The target was an antitoxin from Pantoea, or possibly one domain of it, and the binder was a nanobody of 117 residues.

Target sequence: MRYPVDVIPSSCGFIIFCRDIPEAQGHGETSECALQNCRETLIAVLDDRFTAREAIPLPGEVDGHFIDVPLSIAAKVLLLNEVVEQGVSNSELAKRIGLPRQEITRILNLNHTTKIDTIQKAMSALGKTLMLRVC

Starting nanobody: QVQLVESGGGLVQSGDSLRLSCTASGRTFIINEMGWYRQAPGKRRELVADITLTGSANYADSVKGRFTISRDNTKDTVYLQMNSLKPEDTAVYYCNAYVVSINEDYWGKGTQVTVSS

Predicted complex (target, then binder):
């Protein structure tokens, strides 16, 4: 999952922002520092969306610079978007999977490690199948 | 801590309507899910309805079409409109609030609803 970014030179270095998630920005004296700062801000914005149960915009076409989102985070982003799309409560999802509501909260939290099979169970309970491809 | 105050319970006749309300107060948290549970004498507490922050509602089969849940996010208040009440709806009704950021449930003290034939 790769989010395109725009790199803007400034008098004091570089400004980088995520095209699809404009609140994710980074500044730095070098483009590498600005990119790392933008990556950290992007992850923080994603964390806030998970807590608020708000859909995360999926990335558009990459035509230059980008931030690569780890697969573990990308899988959770796809799950969150499906939960939000269908309007399913943590209570209801917990019932479908046979887990406590508190475990659904952990699955939908980027700061908790979740097995890929558990994410797949949650997607299946939403009538969806998580698929992987190697390019 | 979050405190929940229910109101609107009472004694009514079969076919009547009641409206329950529940207001959350205390610490400032986003309350992600609010809902109503009920417990009749000798029975387990069961979910009646819940509603997400964005307004998506879920209902128990026994109340679908008769009960409507809604919430006012600016007042942290959830409502249960109960129409076409039956004696089987007689129970103590409990408000629930769930806060994702701290992974905590909060419960009200309950309000009695009694439906006579």
């Amino acid at each position: 999952m790769r989010y395109p970014v725009d790199v803007i030179p400034s008098s004091c270095g570089f400004i980088i922002f995520c095209r699809d998630i404009p609140e994710a920005q980074g500044h730095g004296e070098t483009s590498e520092c600005a990119l790392q700062n933008c990556r950290e801000t992007l992850i923080a914005v994603l964390d806030d969306r998970f807590t608020a149960r708000e859909a995360i915009p999926l990335p558009g076409e990459v035509d230059g610079h980008f931030i690569d989102v780890p697969l573990s985070i990308a899988a959770k982003v796809l799950l969150l978007n499906e939960v939000v799309e269908q309007g399913v409560s943590n209570s209801e999802l917990a019932k479908r999977i046979g887990l406590p509501r508190q475990e659904i909260t952990r699955i939908l939290n980027l700061n908790h490690t979740t097995k890929i099979d558990t994410i797949q169970k949650a997607m299946s309970a939403l009538g969806k199948t998580l698929m992987l491809r190697v390019c | 801590q979050v405190q929940l105050v229910e109101s609107g319970g009472g004694l009514v006749q079969s076919g009547d309507s009641l409206r329950l309300s529940c207001t959350a107060s205390g610490r400032t948290f986003i309350i992600n899910e609010m809902g109503w549970y009920r417990q009749a004498p000798g029975k387990r507490r069961e979910l009646v309805a819940d509603i997400t922050l964005t307004g998506s509602a879920n209902y128990a089969d026994s109340v679908k079409g008769r009960f409507t849940i809604s919430r006012d996010n600016t007042k942290d208040t959830v409502y249960l409109q109960m129409n076409s009440l039956k004696p089987e709806d007689t129970a103590v009704y409990y408000c629930n609030a769930y806060v994702v950021s701290i992974n905590e449930d909060y419960w009200g003290k309950g309000t009695q609803v009694t439906v006579s034939s």

The site on the antitoxin ran from a loop, G87, V88 and S89, into helical residues N90, S91, E92 and K95, and on to R101, Q102, T105 and R106, also helical. Helical T51 and loop residue R53 completed it. Both chains are numbered sequentially, with no antibody scheme. Every structure and every effect on binding described here came from a prediction model's assessment of the interface, and none was measured. The starting nanobody, which the model could not place with confidence, served as the first working design.

The first variant combined L53W in CDR2 with Y98D in CDR3, and predicted affinity decreased. One change added aromatic bulk, while the other traded a ring for a short acid. With no reliable pose before or after, contacts could not explain the result.

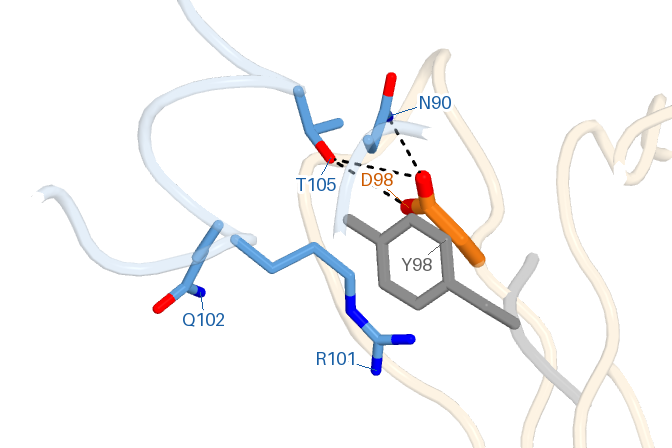
Y98D beside target N90, R101, Q102 and T105, with the old side chain in gray, the new one in orange and target residues in blue. These views use one predicted model apiece and draw its polar contacts as dashes; the discussion ignores those that don't recur across predictions.

With S56G in CDR2, the modelled interaction got stronger, and this became the working design. The nanobody now had a credible pose, in which G56 just grazed target G87. So light a contact hardly accounted for the gain. Glycine may have let the loop bend more freely or approach the target more closely.

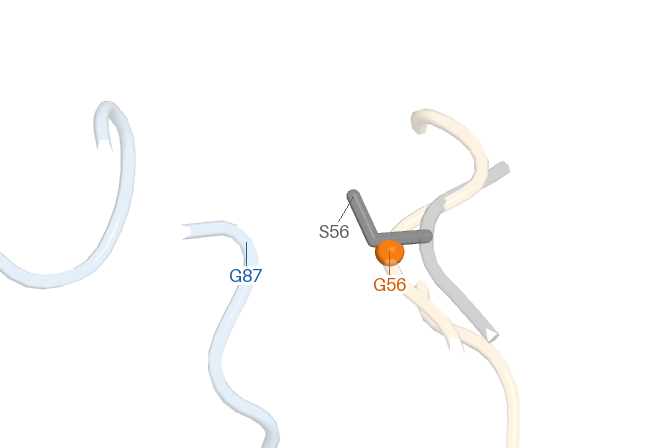
S56G next to target G87.

N103D in CDR3 was computed to be unfavorable. The asparagine had rested against target Q102 and T105, whereas the aspartate scarcely reached them. Binder E33 also lost its salt bridge to target R101, and binder N96 its hydrogen bond to the same arginine. The two side chains are nearly the same shape, so the added charge or the loss of the amide's hydrogen bond donor was the likely cause.

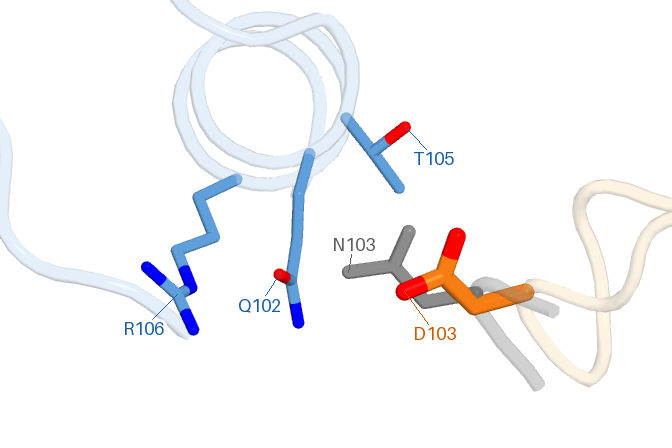
N103D with target Q102, T105 and R106.

Predicted affinity also fell with D50A in CDR2. The aspartate had formed a hydrogen bond to target S89, which a methyl group cannot do, and the alanine variant had no dependable pose. That suggested the carboxylate helped to fix CDR2 against the target's loop.

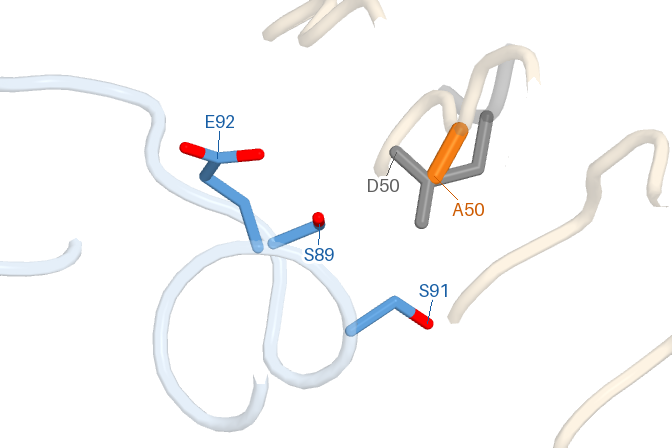
D50A near target S89, S91 and E92.

Y98F in CDR3 was expected to help, and it was carried forward. The tyrosine had lain against target R101 and hydrogen-bonded to target T105, while the phenylalanine lay against both N90 and R101. Binder N103 picked up a hydrogen bond to T105 and binder D105 settled against R101, although the salt bridge from binder E33 to R101 was lost. Removing the hydroxyl apparently let the ring sit better and left the threonine free for another partner.

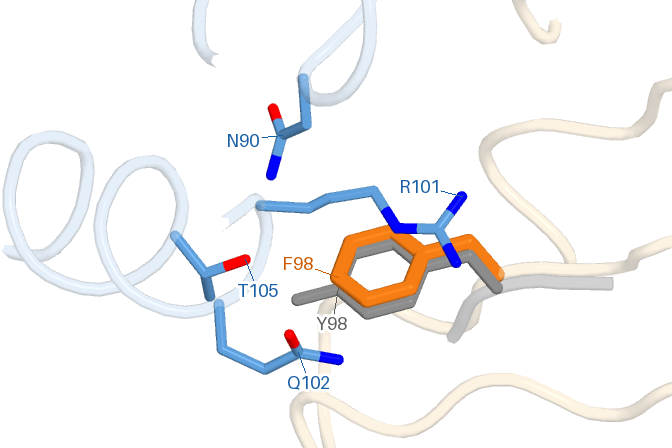
Y98F among target N90, R101, Q102 and T105.

S101A in CDR3 left predicted affinity about the same, and the serine stayed. Either side chain only brushed target T51, so the hydroxyl seemed to contribute little at this edge of the interface.

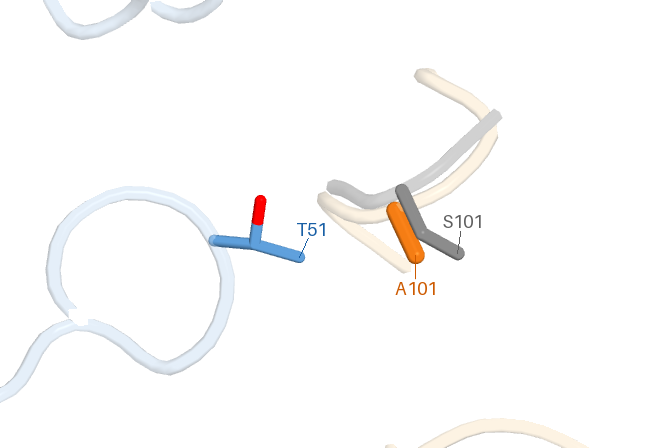
S101A beside target T51.

The CDR2 pair G56R and N58A made the modelled interaction much weaker. G56 had lain just within reach of target G87, and N58 had hydrogen-bonded to target S89 while touching E92. No convincing pose remained. Arginine may have crowded the loop, and alanine could not replace the amide's bond, but the two effects could not be separated.

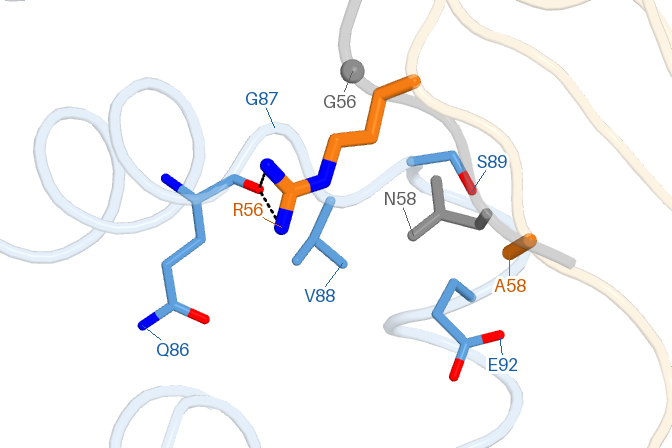
G56R and N58A with target Q86, G87, V88, S89 and E92.

E33Q in CDR1, together with D105G in CDR3, was expected to hurt. Binder E33 had sat against target S89 and N90, bonding to the N90 backbone, and binder D105 had formed a salt bridge with target R101. Without these acids the nanobody took a different pose. Q33 hydrogen-bonded to target S10 and the backbone of S11 and C12, while G105 made faint contact with target H27. One or both carboxylates probably helped to hold the nanobody at its previous site.

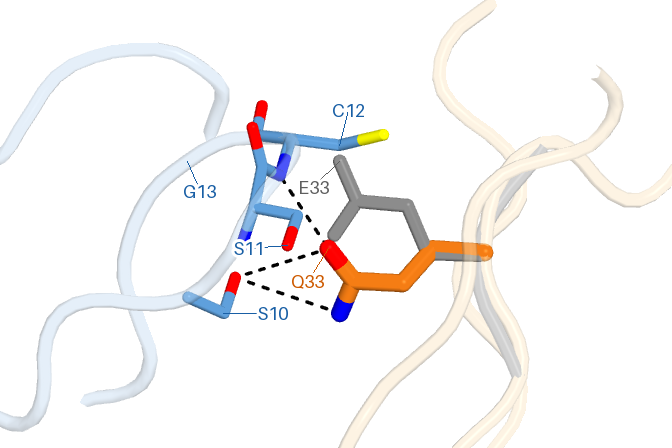
E33Q, with the old binder laid onto the new pose, near target S10, S11, C12 and G13.

Combining G56A in CDR2 with F98L in CDR3 lowered predicted affinity sharply. A56 made fuller contact with target G87 than glycine had, and binder D50 gained a hydrogen bond to target S91. However, L98 kept only the contact with target N90 and no longer met R101. A flat ring can lie along an arginine in a way that leucine cannot, which made this a plausible cause, though the alanine may have contributed.

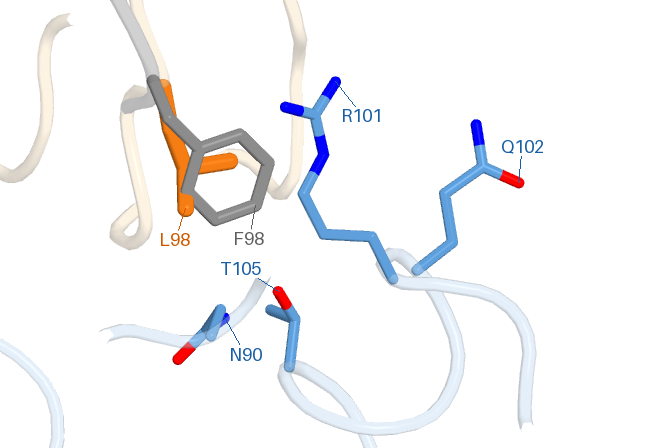
F98L with target N90, R101, Q102 and T105.

F98S on its own was computed to be highly unfavorable. Serine was too small to replace the ring's contacts with target N90 and R101, and the model could no longer settle on a pose. With no second change involved, this was direct evidence that the predicted interface depended on the side chain at this CDR3 position.

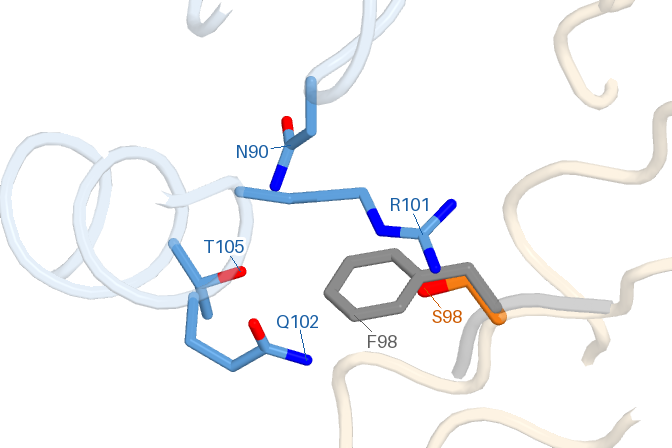
F98S, with the variant laid onto the earlier design's pose, beside target N90, R101, Q102 and T105.

T52I and N58F, both in CDR2, increased predicted affinity, and both entered the working design. T52 had touched only target S89, whereas I52 also covered G87. F58 gave up the asparagine's hydrogen bond to S89 but lay against target K95 as well as E92, whose long carbon stems can suit an aromatic ring. Binder E33 gained hydrogen bonds to the side chain and backbone of target S91 and recovered its salt bridge with R101. In exchange, binder N32 lost a bond to the target T51 backbone, and binder D105 lost some close contact with R101. Broader nonpolar contact probably helped, but neither change was tested alone.

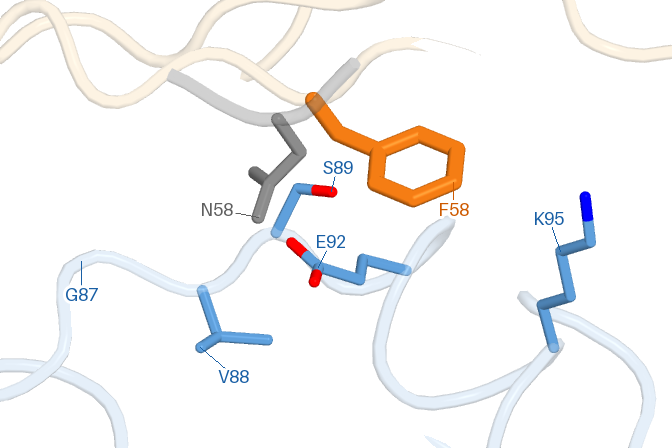
N58F with target G87, V88, S89, E92 and K95.

The modelled interaction became far weaker with N103Y in CDR3. The asparagine had nestled against target Q102 and T105, hydrogen-bonding to the backbone of the first and the side chain of the second. With tyrosine there was no trustworthy pose. Its hydroxyl sits at the end of a long, rigid ring and presumably could not reproduce those short-range bonds.

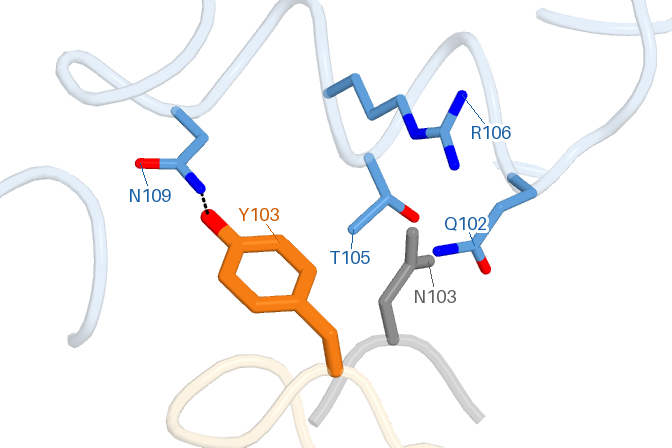
N103Y beside target Q102, T105, R106 and N109.

F58S in CDR2 with F98V in CDR3 was expected to hurt severely. The change at 58 removed the ring lying on target E92 and K95, and the change at 98 removed the ring on target N90 and R101. The model found no secure placement. Both replacements offered much less surface, and either could have been responsible.

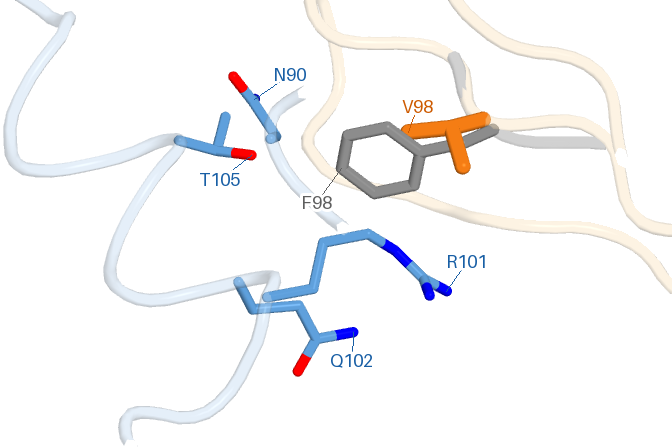
F98V among target N90, R101, Q102 and T105.

Predicted affinity dropped steeply with N103I in CDR3, and the pose again became uncertain. Isoleucine is much closer to asparagine in size than tyrosine is, but its side chain could not hydrogen-bond to target Q102 or T105. Taken with the aspartate and tyrosine results, this pointed to a need for a compact, neutral amide.

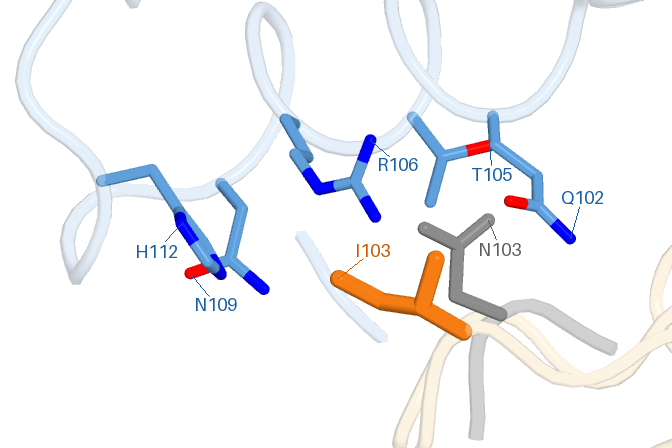
N103I with target Q102, T105, R106, N109 and H112.

G56M in CDR2 plus F98I in CDR3 proved strongly unfavorable in the computation, leaving no well-defined pose. Methionine put a long chain where glycine had skimmed target G87, and isoleucine put a branched one where the ring had met target N90 and R101. Every variant that enlarged G56 also changed a second position, so the evidence against bulk there remained indirect.

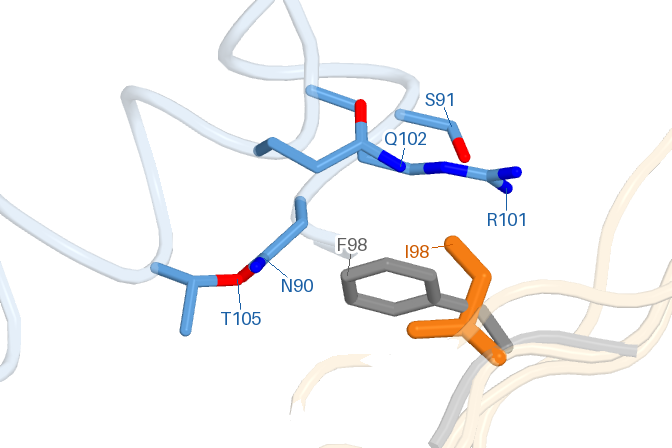
F98I, with the variant laid onto the earlier design's pose, near target N90, S91, R101, Q102 and T105.

L53R in CDR2 and V100I in CDR3 strengthened the modelled interaction, and the working design took on both. Binder position 53 made no consistent contact with the target as either leucine or arginine. Binder I100 rested on target T51 and target R53, just as the valine had. Its extra carbon may have improved the fit, but the unchanged partners did not explain the gain or show which change produced it.

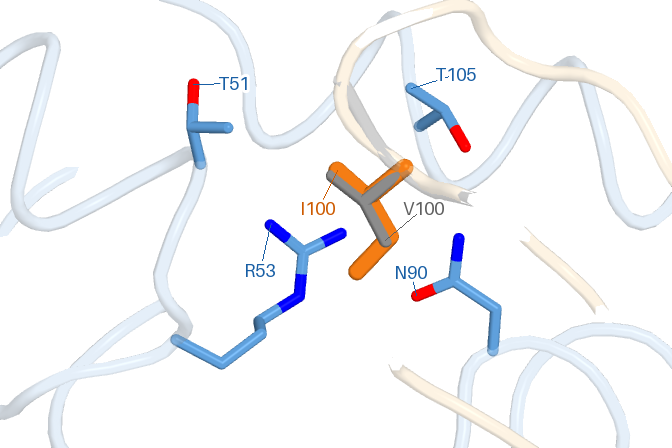
V100I with target T51, R53, N90 and T105.

D50H in CDR2 paired with S101Y in CDR3 caused a large decrease in predicted affinity. Binder D50 had been hydrogen-bonding to target S89 and S91, while binder S101 was only marginally in touch with target T51. The variant could not be placed reliably. Losing the carboxylate was a likely cause, consistent with D50A, although the bulky tyrosine could also have interfered.

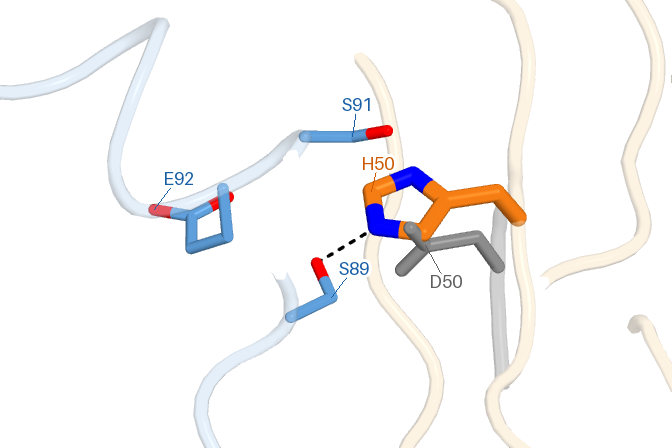
D50H near target S89, S91 and E92.

With F58I in CDR2 and D105N in CDR3, the modelled interaction weakened greatly. I58 touched target S91 and E92 but no longer reached K95, and binder N105 kept a hydrogen bond to target R101 in place of the salt bridge. Binder D50 lost its bond to S89, moved against S91 and formed a salt bridge with R101. Binder N103 gained a backbone hydrogen bond with target Q102, while binder I100 came away from target T51. These new contacts apparently did not make up for the losses, which could have stemmed from either change.

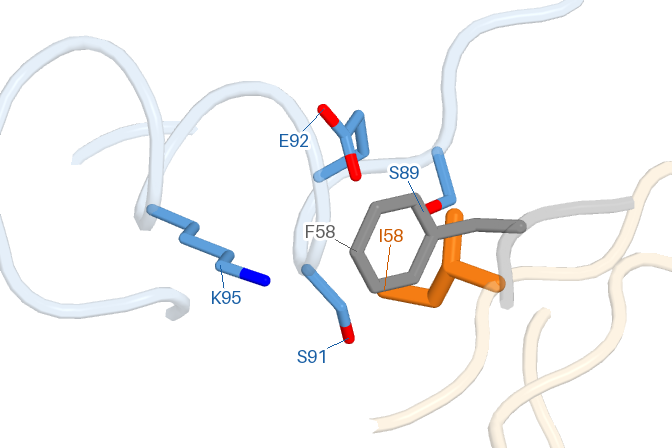
F58I beside target S89, S91, E92 and K95.

The best design overall carried T52I, L53R, S56G, N58F, Y98F and V100I. Its predicted affinity was far higher than that of the start, and its interface was modelled with confidence.

Final nanobody: QVQLVESGGGLVQSGDSLRLSCTASGRTFIINEMGWYRQAPGKRRELVADIIRTGGAFYADSVKGRFTISRDNTKDTVYLQMNSLKPEDTAVYYCNAFVISINEDYWGKGTQVTVSS

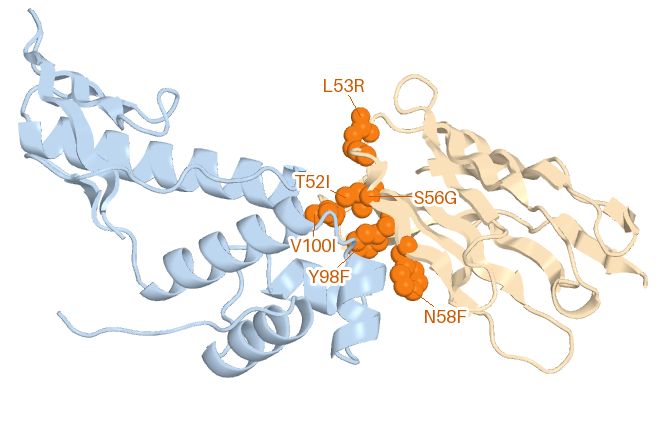
The whole final complex, with the target in pale blue, the binder in pale orange and the side chains that differ from the start as orange spheres.

For this target, the predictions favored a binder that surrounded target R101 with complementary side chains: phenylalanine at binder position 98, which also met target N90, an acid at 105 for the salt bridge, and N96 as a hydrogen bond partner. Along target S89 to S91 they favored the carboxylates of binder E33 and D50 as hydrogen bond acceptors. Against target Q102 and T105 they favored the small neutral amide of binder N103. The evidence was clearest for binder positions 50, 98 and 103, each of which was changed alone.

Around that core, the model preferred nonpolar contact from binder I52 over target G87 and S89, F58 along target E92 and K95, and I100 against target T51 and R53, although each arrived with a second change. Glycine was favored at binder 56. Binder 101 accepted serine or alanine, and the arginine at binder 53 had no clear role at the interface. The changes to avoid, on these predictions, were replacing the ring at 98 with a small or aliphatic side chain, putting an acid or a bulky or hydrophobic residue at 103, and removing the acid at 50. On evidence from paired changes only, the same caution applied to losing the acids at 33 and 105, losing the ring at 58, or enlarging position 56.